Designing a minibinder for a bacterial DUF4911 domain-containing protein

The target is a bacterial DUF4911 domain-containing protein: MIHSPPSTSGNHLECLTRKVFRVDRRDIAYFRFTLESYAGMAMVTTLDPGPALVAVLIAPGCEDTVLEVVEALRQEEGLAIDAEKEIHNINKLL

The starting binder is: RIPLNPEPMVEKIKEYLESGGDDDDDEFDESIEEIVERLQRRFGDDSPELQQLIKKFRKKKKKK

Structure prediction before any mutation:
């Protein structure tokens, strides 16, 4: 468990990475089941059932694996998953 | 390398079946049917364990 340099007084004890995906409502259950079936890798929470925004809390060191699983779901299963890959400029400005 | 490994998913389905089919959780039960169908489509040829489990799941559903 590695904390950030103490250049700020923020809370940097969290080791989890949080990524947001837009997942078709019909695919949420399969998306969650798949990711949560790997013990200790990720936890899936629905942020908004309307547009179907889903947050994935990723354990340290599992980020690449989670992204590979998501991509496999998209390519091999045909799930409609949109990652928030370029959204940092829009949402982070707020 | 195949990132989607059927073994964890097979274990989850086995746990569901072992819980006896008390259906107080309707949303999970409806989702599990879709999940099983997708798993069969995805891993059916690659996992004899999954094939056996799916058959068991479908027979249990019929008996209920």
């Amino acid at each position: 468990m590695i904390h950030s340099p103490p250049s700020t007084s923020g809370n940097h004890l969290e080791c989890l990475t949080r990524k947001v995906f837009r997942v078709d409502r019909r695919d949420i259950a399969y998306f969650r089941f798949t990711l949560e079936s790997y013990a200790g890798m990720a936890m899936v929470t629905t942020l908004d059932p309307g547009p179907a925004l889903v947050a994935v809390l990723i354990a340290p060191g599992c980020e690449d694996t989670v992204l590979e699983v998501v991509e496999a779901l998209r390519q091999e299963e045909g799930l409609a998953i949109d990652a928030e890959k370029e959204i940092h400029n829009i949402n982070k400005l707020l | 390398r195949i990132p989607l490994n059927p073994e964890p998913m097979v274990e989850k389905i086995k746990e569901y079946l072992e819980s006896g089919g008390d259906d107080d959780d309707d949303e999970f039960d409806e989702s599990i049917e879709e999940i099983v169908e997708r798993l069969q489509r995805r891993f059916g040829d690659d996992s004899p364990e999954l094939q056996q489990l799916i058959k068991k799941f479908r027979k249990k559903k019929k008996k209920k």

All structures and binding effects here are computed estimates, which only experiments could confirm.

The starting binder is our first incumbent, the design to beat. Its Arg42, in helix 2, forms salt bridges with target Glu76 and Glu77. Does binding rise after the swap p.Arg42Leu? No, predicted binding falls, and Arg42 stays. The mutant cannot be placed reliably on the target, plausibly because leucine has no charge to offer these acids.

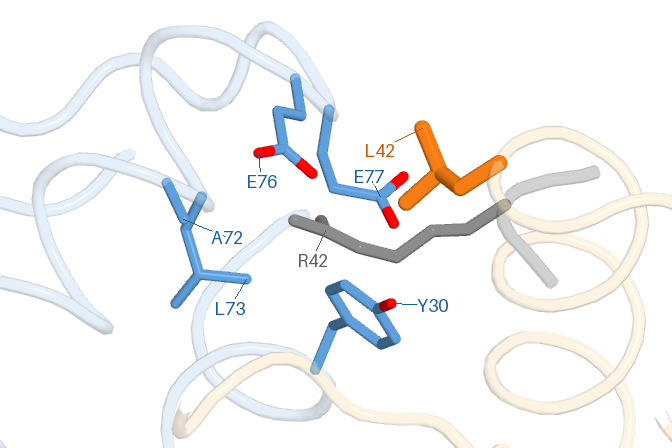
The p.Arg42Leu mutant laid onto the earlier pose, with the old side chain gray, the new one orange and target residues, including Glu76 and Glu77, blue. The close-ups each come from a single predicted structure, whose polar contacts are dashed; the description keeps to bonds found in a majority of the models.

Binder Arg1 grazes target Glu68, while Pro8 rests on target Ser37 and Tyr38. Is p.Arg1Ser with p.Pro8Ala affinity-enhancing, affinity-reducing or neutral? The pair is predicted to enhance affinity and is carried forward. Ser1 makes no lasting contact, Ala8 keeps only target Ser37, and binder Met9 gains target Tyr30. Helix 1 may settle differently, though neither swap can be credited alone.

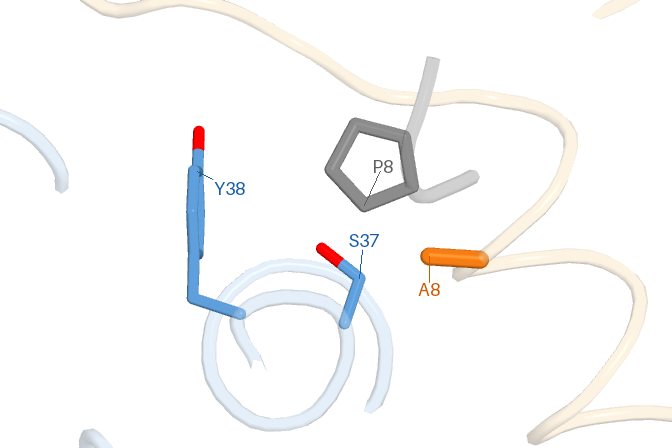
The swap p.Pro8Ala beside target Ser37 and Tyr38.

Binder Ile2 touches target Ala72, and Tyr16 touches target Phe33. How do p.Ile2Leu and p.Tyr16Phe affect the bound state? The modelled bound state is destabilised, and both are dropped. No dependable pose emerges, so contacts cannot tell us whether the altered branching or the missing hydroxyl matters.

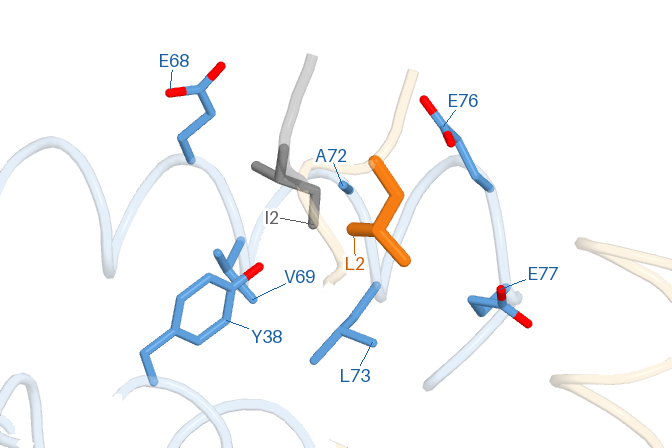
The swap p.Ile2Leu near target Val69, Ala72 and Leu73.

In helix 2, binder Ile32 meets target Phe33, and Ile35 meets target Ala29 and Tyr30. Would a mutant with p.Ile32Leu and p.Ile35Val bind better or worse than the incumbent? Neither: predicted binding is about the same, and the incumbent stays. Both residues keep their partners and Leu32 adds target Ala29, suggesting that this patch tolerates modest changes in aliphatic shape.

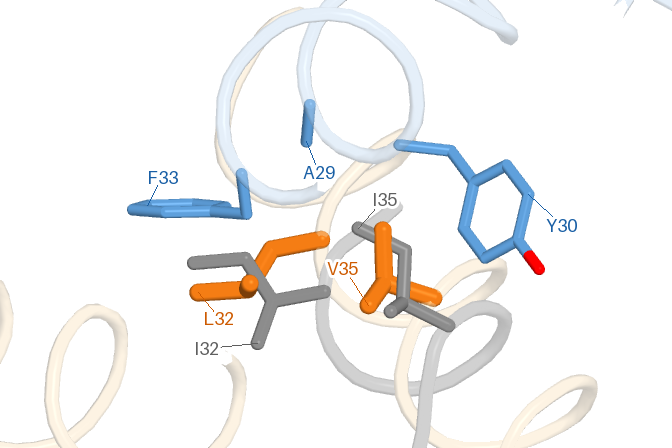
The swaps p.Ile32Leu and p.Ile35Val with target Ala29, Tyr30 and Phe33.

Pro3, in the binder's opening loop, makes a backbone hydrogen bond to target Tyr38. Does binding rise after p.Pro3Leu? No, predicted binding stays flat, so proline remains. Leucine keeps the backbone bond but finds no new partner, which probably explains the result.

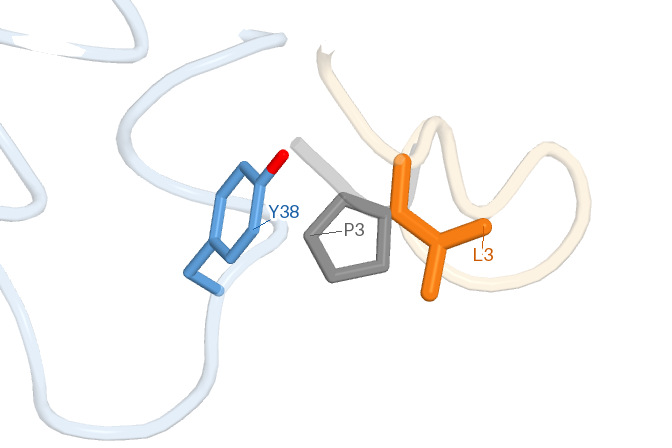
The swap p.Pro3Leu beside target Tyr38.

Binder Leu4 only brushes target Thr34 and Tyr38, Ile13 touches target Phe33, and Ile35 touches target Ala29 and Tyr30. How would you classify p.Leu4Ile, p.Ile13Val and p.Ile35Val together? They are predicted to enhance affinity, and all are kept. Ile4 settles against target Thr34, Val13 retains target Phe33, and Val35 adds that same ring. The smaller valines may allow a closer fit, but no swap is isolated.

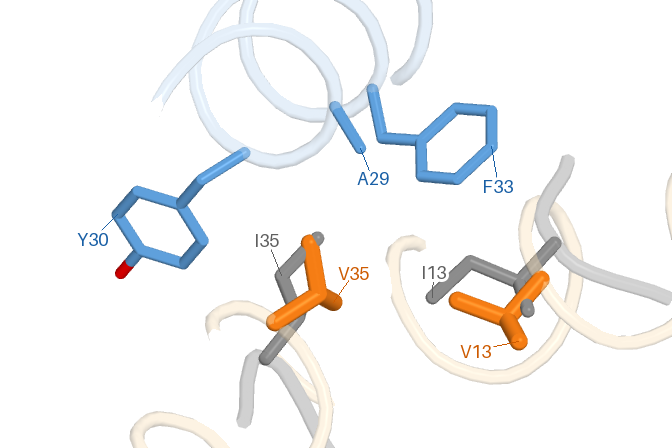
The swaps p.Ile13Val and p.Ile35Val with target Ala29, Tyr30 and Phe33.

Binder Met9, in helix 1, lies against target Tyr30, Phe33 and Thr34. What does p.Met9Ile do to the bound state? The computed bound state is stabilised, giving a new incumbent. Ile9 keeps the same partners, although the binder's first two residues lose contacts. A stiffer hydrophobic side chain may cost less to hold in place; the contacts alone do not explain the gain.

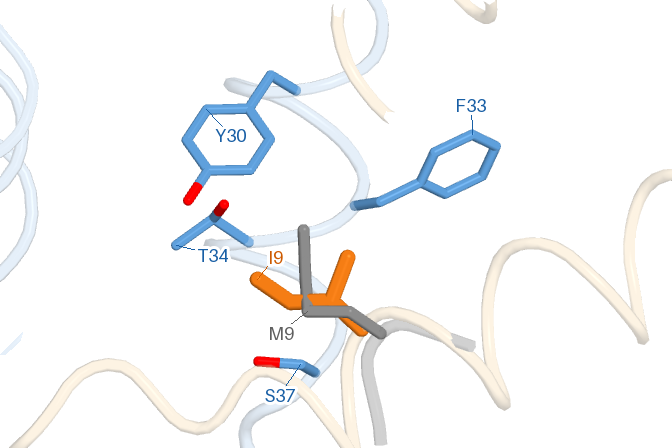
The swap p.Met9Ile among target Tyr30, Phe33 and Thr34.

Binder Glu27, in helix 2, touches target Pro49. Would the p.Glu27Asp mutant bind better or worse? It is expected to bind about equally, and Glu27 stays. Aspartate trades that contact for a salt bridge with target Arg25, perhaps an even exchange.

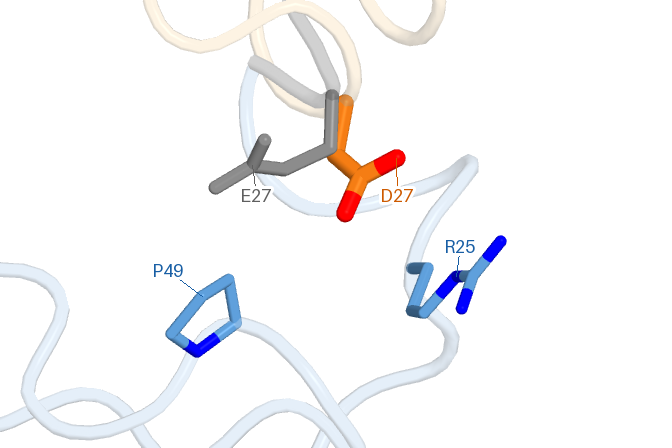
The swap p.Glu27Asp with target Arg25 and Pro49.

Binder Arg38, in helix 2, forms salt bridges with target Asp27 and Glu77, hydrogen bonds to the latter's backbone and leans on target Tyr30. Does binding rise after p.Arg38Gln? No, predicted binding falls sharply, and the swap is discarded. Gln38 keeps only target Tyr30. The shorter, neutral side chain apparently cannot replace arginine as a link between the acids.

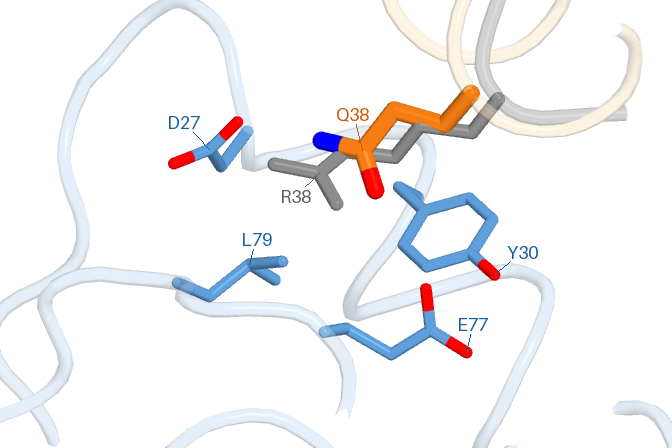
The swap p.Arg38Gln with target Asp27, Tyr30 and Glu77.

Binder Ile4 contacts target Thr34, Ala72 and Leu73; Glu27 contacts target Pro49; and Val35 contacts target Ala29 and Tyr30. Do p.Ile4Ser, p.Glu27Leu and p.Val35Tyr together enhance affinity, reduce it or leave it alone? They greatly reduce predicted affinity and are dropped. The mutant has no trustworthy pose. Serine may give up hydrophobic packing and tyrosine may crowd the interface, but the causes cannot be separated.

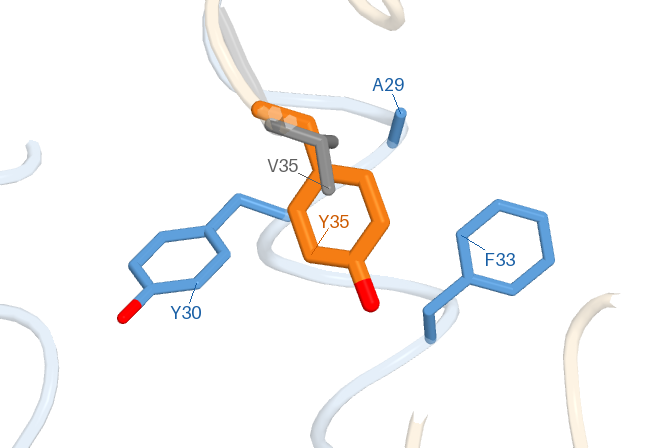
The swap p.Val35Tyr near target Ala29, Tyr30 and Phe33.

Binder Pro3 bonds through its backbone to target Tyr38, while Ile4 and Val35 have the partners just described. How would you characterise the impact of p.Pro3Glu, p.Ile4Phe and p.Val35Trp? The modelled bound state is strongly destabilised, so the incumbent stands. All three keep their partners, yet binder Ile9 loses target Tyr30 and binder Arg38 loses its salt bridge with target Glu77. The bulky rings may push neighbouring contacts apart.

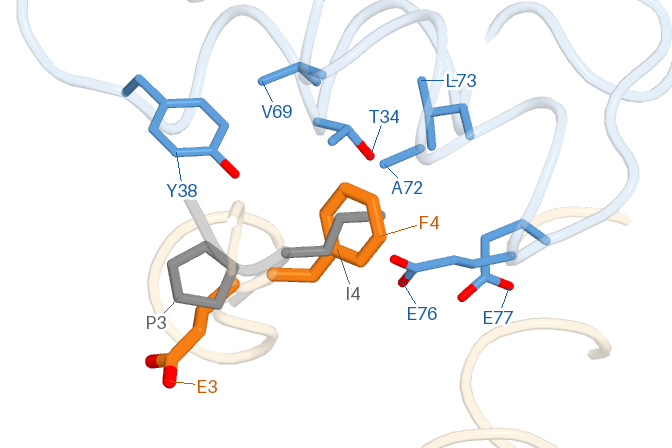
The swaps p.Pro3Glu and p.Ile4Phe near target Thr34, Tyr38, Ala72 and Leu73.

Binder Lys12 lies along target Phe33, Glu36 and Ser37, Tyr16 touches target Phe33, and Arg42 pairs with target Glu77. Would a mutant with p.Lys12Leu, p.Tyr16Met and p.Arg42Gln bind better or worse? It is predicted to bind far worse and is set aside. Leu12 keeps its partners, Met16 scarcely reaches target Phe33, and Gln42 hydrogen bonds to target Tyr30 and Glu77. Lost aromatic packing and lost positive charge could both contribute.

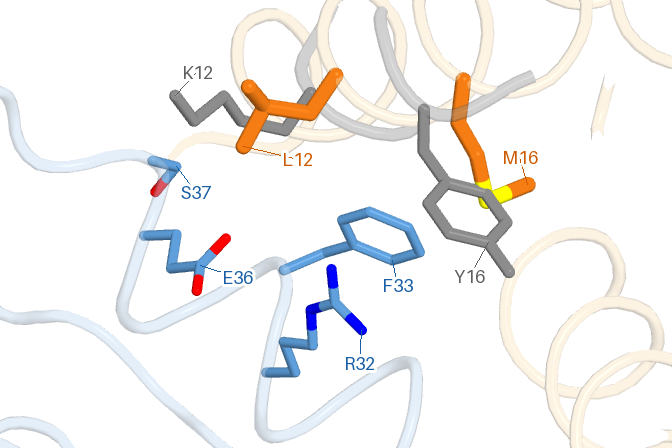
The swaps p.Lys12Leu and p.Tyr16Met with target Phe33, Glu36 and Ser37.

Binder Pro3 still offers only its backbone bond to target Tyr38. Does binding rise after p.Pro3Leu in the present incumbent? Yes, predicted binding rises, and leucine is kept. Leu3 preserves the bond and now reaches target Glu68 and Ala72, while binder Ser1 gains hydrogen bonds to target Glu76. This swap was neutral earlier, so the intervening changes may have positioned the loop to make use of leucine.

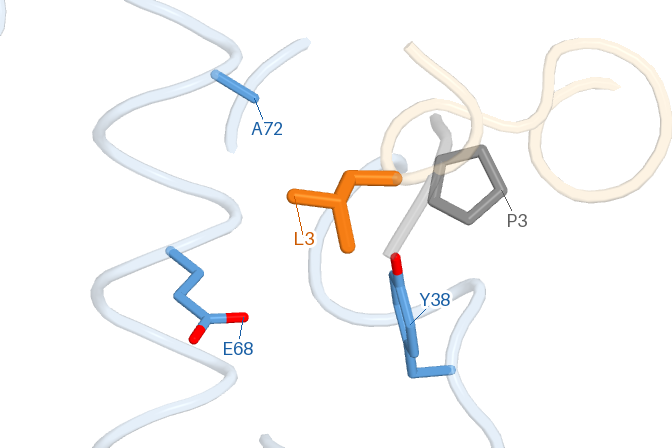
The swap p.Pro3Leu with target Tyr38, Glu68 and Ala72.

Binder Ser1 hydrogen bonds to target Glu76, and Tyr16 rests on target Phe33. How would you classify p.Ser1Asn with p.Tyr16Asp? The pair is computed to be strongly affinity-reducing and is dropped. Asn1 has no stable partner. Asp16 keeps target Phe33 and forms a salt bridge with target Arg32, but binder Phe28 loses target Ile28 and Ala29. The new charge pairing seemingly cannot repay the lost bonds and packing.

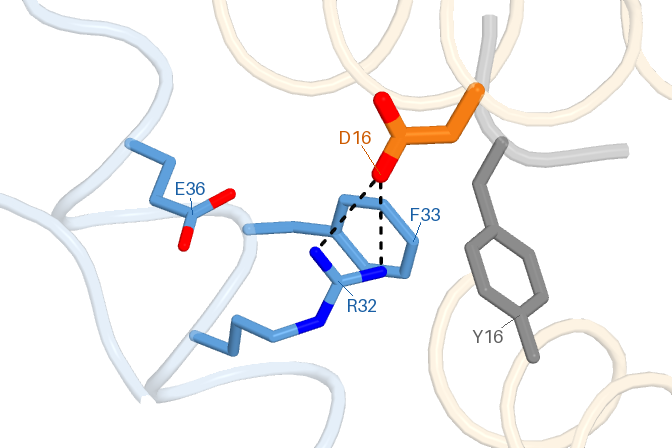
The swap p.Tyr16Asp beside target Arg32, Phe33 and Glu36.

Binder Lys14, in helix 1, has no persistent contact with the target. How does p.Lys14Ile affect the bound state? The predicted bound state is destabilised, and lysine stays. Ile14 also lacks a partner, while binder Leu3 loses target Glu68 and Ala72. The effect is presumably indirect, and local contacts do not explain it.

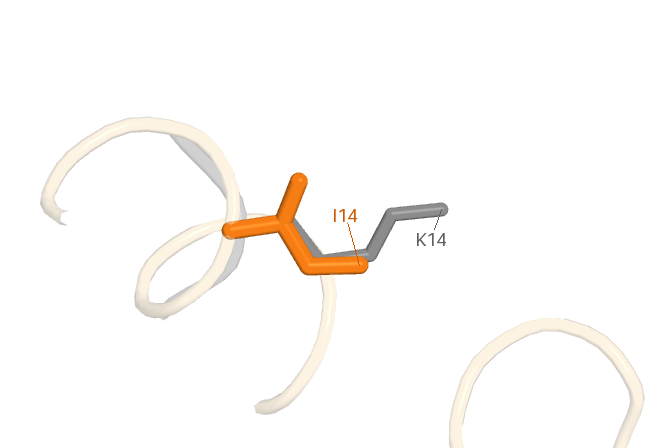
The swap p.Lys14Ile, with no target residue near enough to draw.

Binder Ile4 now sits against target Ala72 and Leu73. Would the p.Ile4Val mutant bind better or worse? It is expected to bind worse, so Ile4 remains. Valine touches target Thr34 instead, and binder Ser1 loses its bonds to target Glu76. Valine may be too short to hold the loop against that target helix.

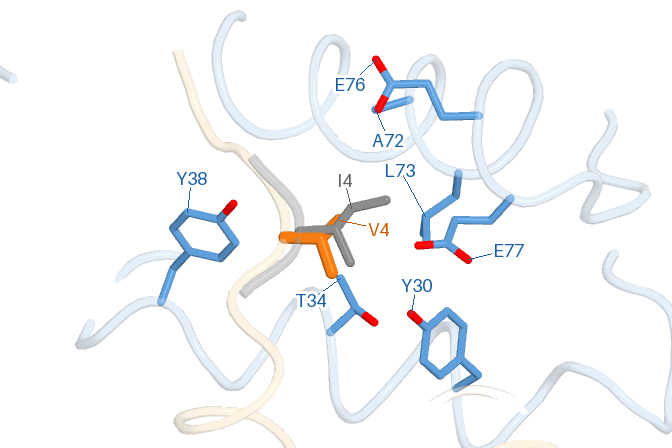
The swap p.Ile4Val near target Thr34, Ala72 and Leu73.

Binder Leu3 touches target Tyr38, Glu68 and Ala72; Lys12 touches target Phe33, Glu36 and Ser37; and Phe28, in helix 2, covers target Ile28, Ala29, Arg32 and Phe33. Does binding rise after p.Leu3Met, p.Lys12Tyr and p.Phe28His? No, predicted binding drops steeply, and none is kept. Met3 trades target Ala72 for Val69, Tyr12 adds a hydrogen bond to target Glu36, and His28 makes no lasting contact. Losing phenylalanine's hydrophobic face is a likely cause, though it is not tested alone.

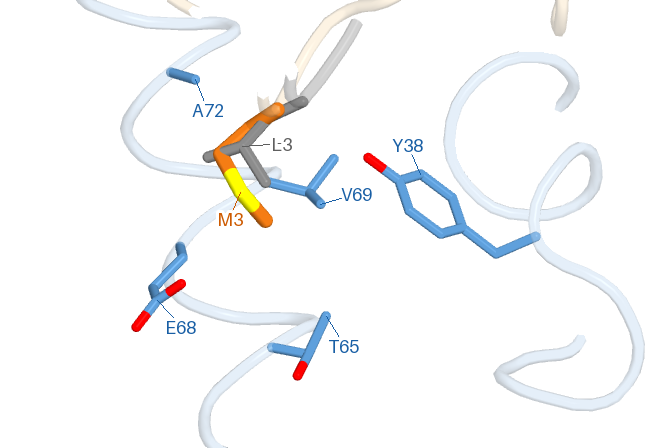
The swap p.Leu3Met with target Tyr38, Glu68, Val69 and Ala72.

Binder Tyr16 meets target Phe33, while Arg38 engages target Tyr30 and Glu77. Is p.Tyr16Thr with p.Arg38Ile affinity-enhancing, affinity-reducing or neutral? The pair reduces predicted affinity and is discarded. Thr16 still reaches target Phe33, but Ile38 keeps only target Tyr30. As with glutamine at this position, the missing charge is suspect, although threonine may contribute.

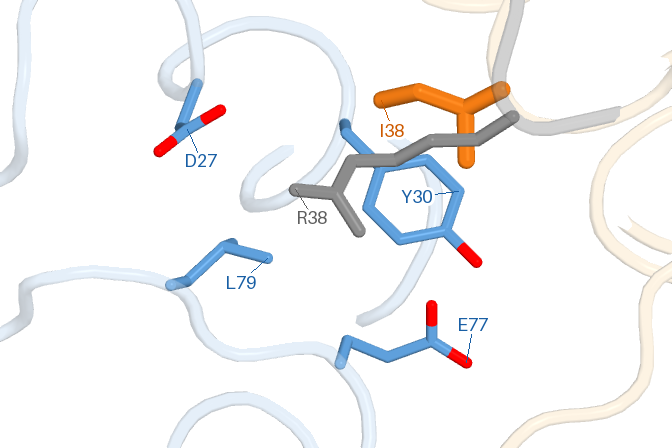
The swap p.Arg38Ile with target Asp27, Tyr30 and Glu77.

Binder Glu27 now touches target Pro49 and forms a salt bridge with target Arg25. What is the impact of p.Glu27Asp here? The modelled bound state is about as stable as before, and the incumbent stays. Asp27 holds neither partner, suggesting that these contacts contribute little.

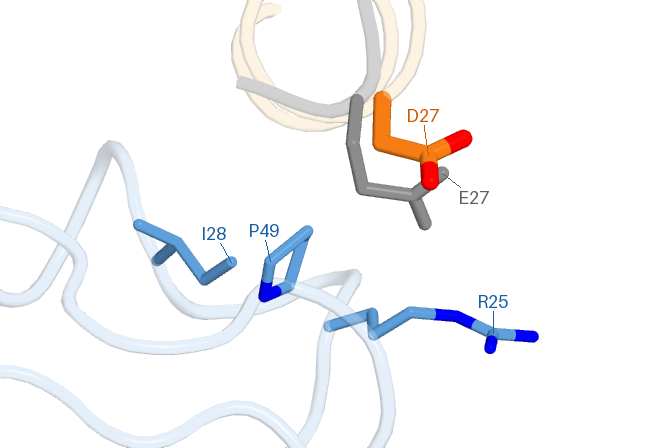
The swap p.Glu27Asp near target Arg25, Ile28 and Pro49.

The best design carries p.Arg1Ser, p.Pro3Leu, p.Leu4Ile, p.Pro8Ala, p.Met9Ile, p.Ile13Val and p.Ile35Val, and is predicted to bind far better than the start, with a confidently modelled interface.

Its sequence is: SILINPEAIVEKVKEYLESGGDDDDDEFDESIEEVVERLQRRFGDDSPELQQLIKKFRKKKKKK

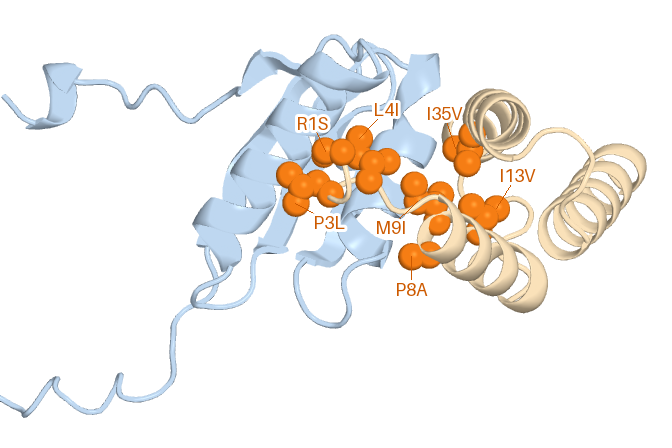
The whole final complex, with the target pale blue, the binder pale orange and side chains that differ from the start as orange spheres.

The predictions favor a binder that surrounds target Ala29, Tyr30 and Phe33 with hydrophobic side chains: compact aliphatic ones at binder positions 9, 13, 32 and 35, flanked by aromatic Tyr16 and Phe28. They also favor positive charge facing target Glu77, supplied by binder Arg38 and Arg42, each supported by a single swap. In the binder's opening loop, Leu3 and Ile4 provide packing around target Ala72, with hydrogen bonds from the loop to target Tyr38 and Glu76.

The predictions argue against neutralising either arginine, shortening binder Ile4, or assuming that a residue without contacts, such as binder Lys14, is free to change. Large rings at binder position 35 and replacements for Tyr16 or Phe28 also look unfavorable, although that evidence comes only from combined swaps. Binder position 27 accepts either acid, and a neutral swap can deserve another try once its surroundings have changed.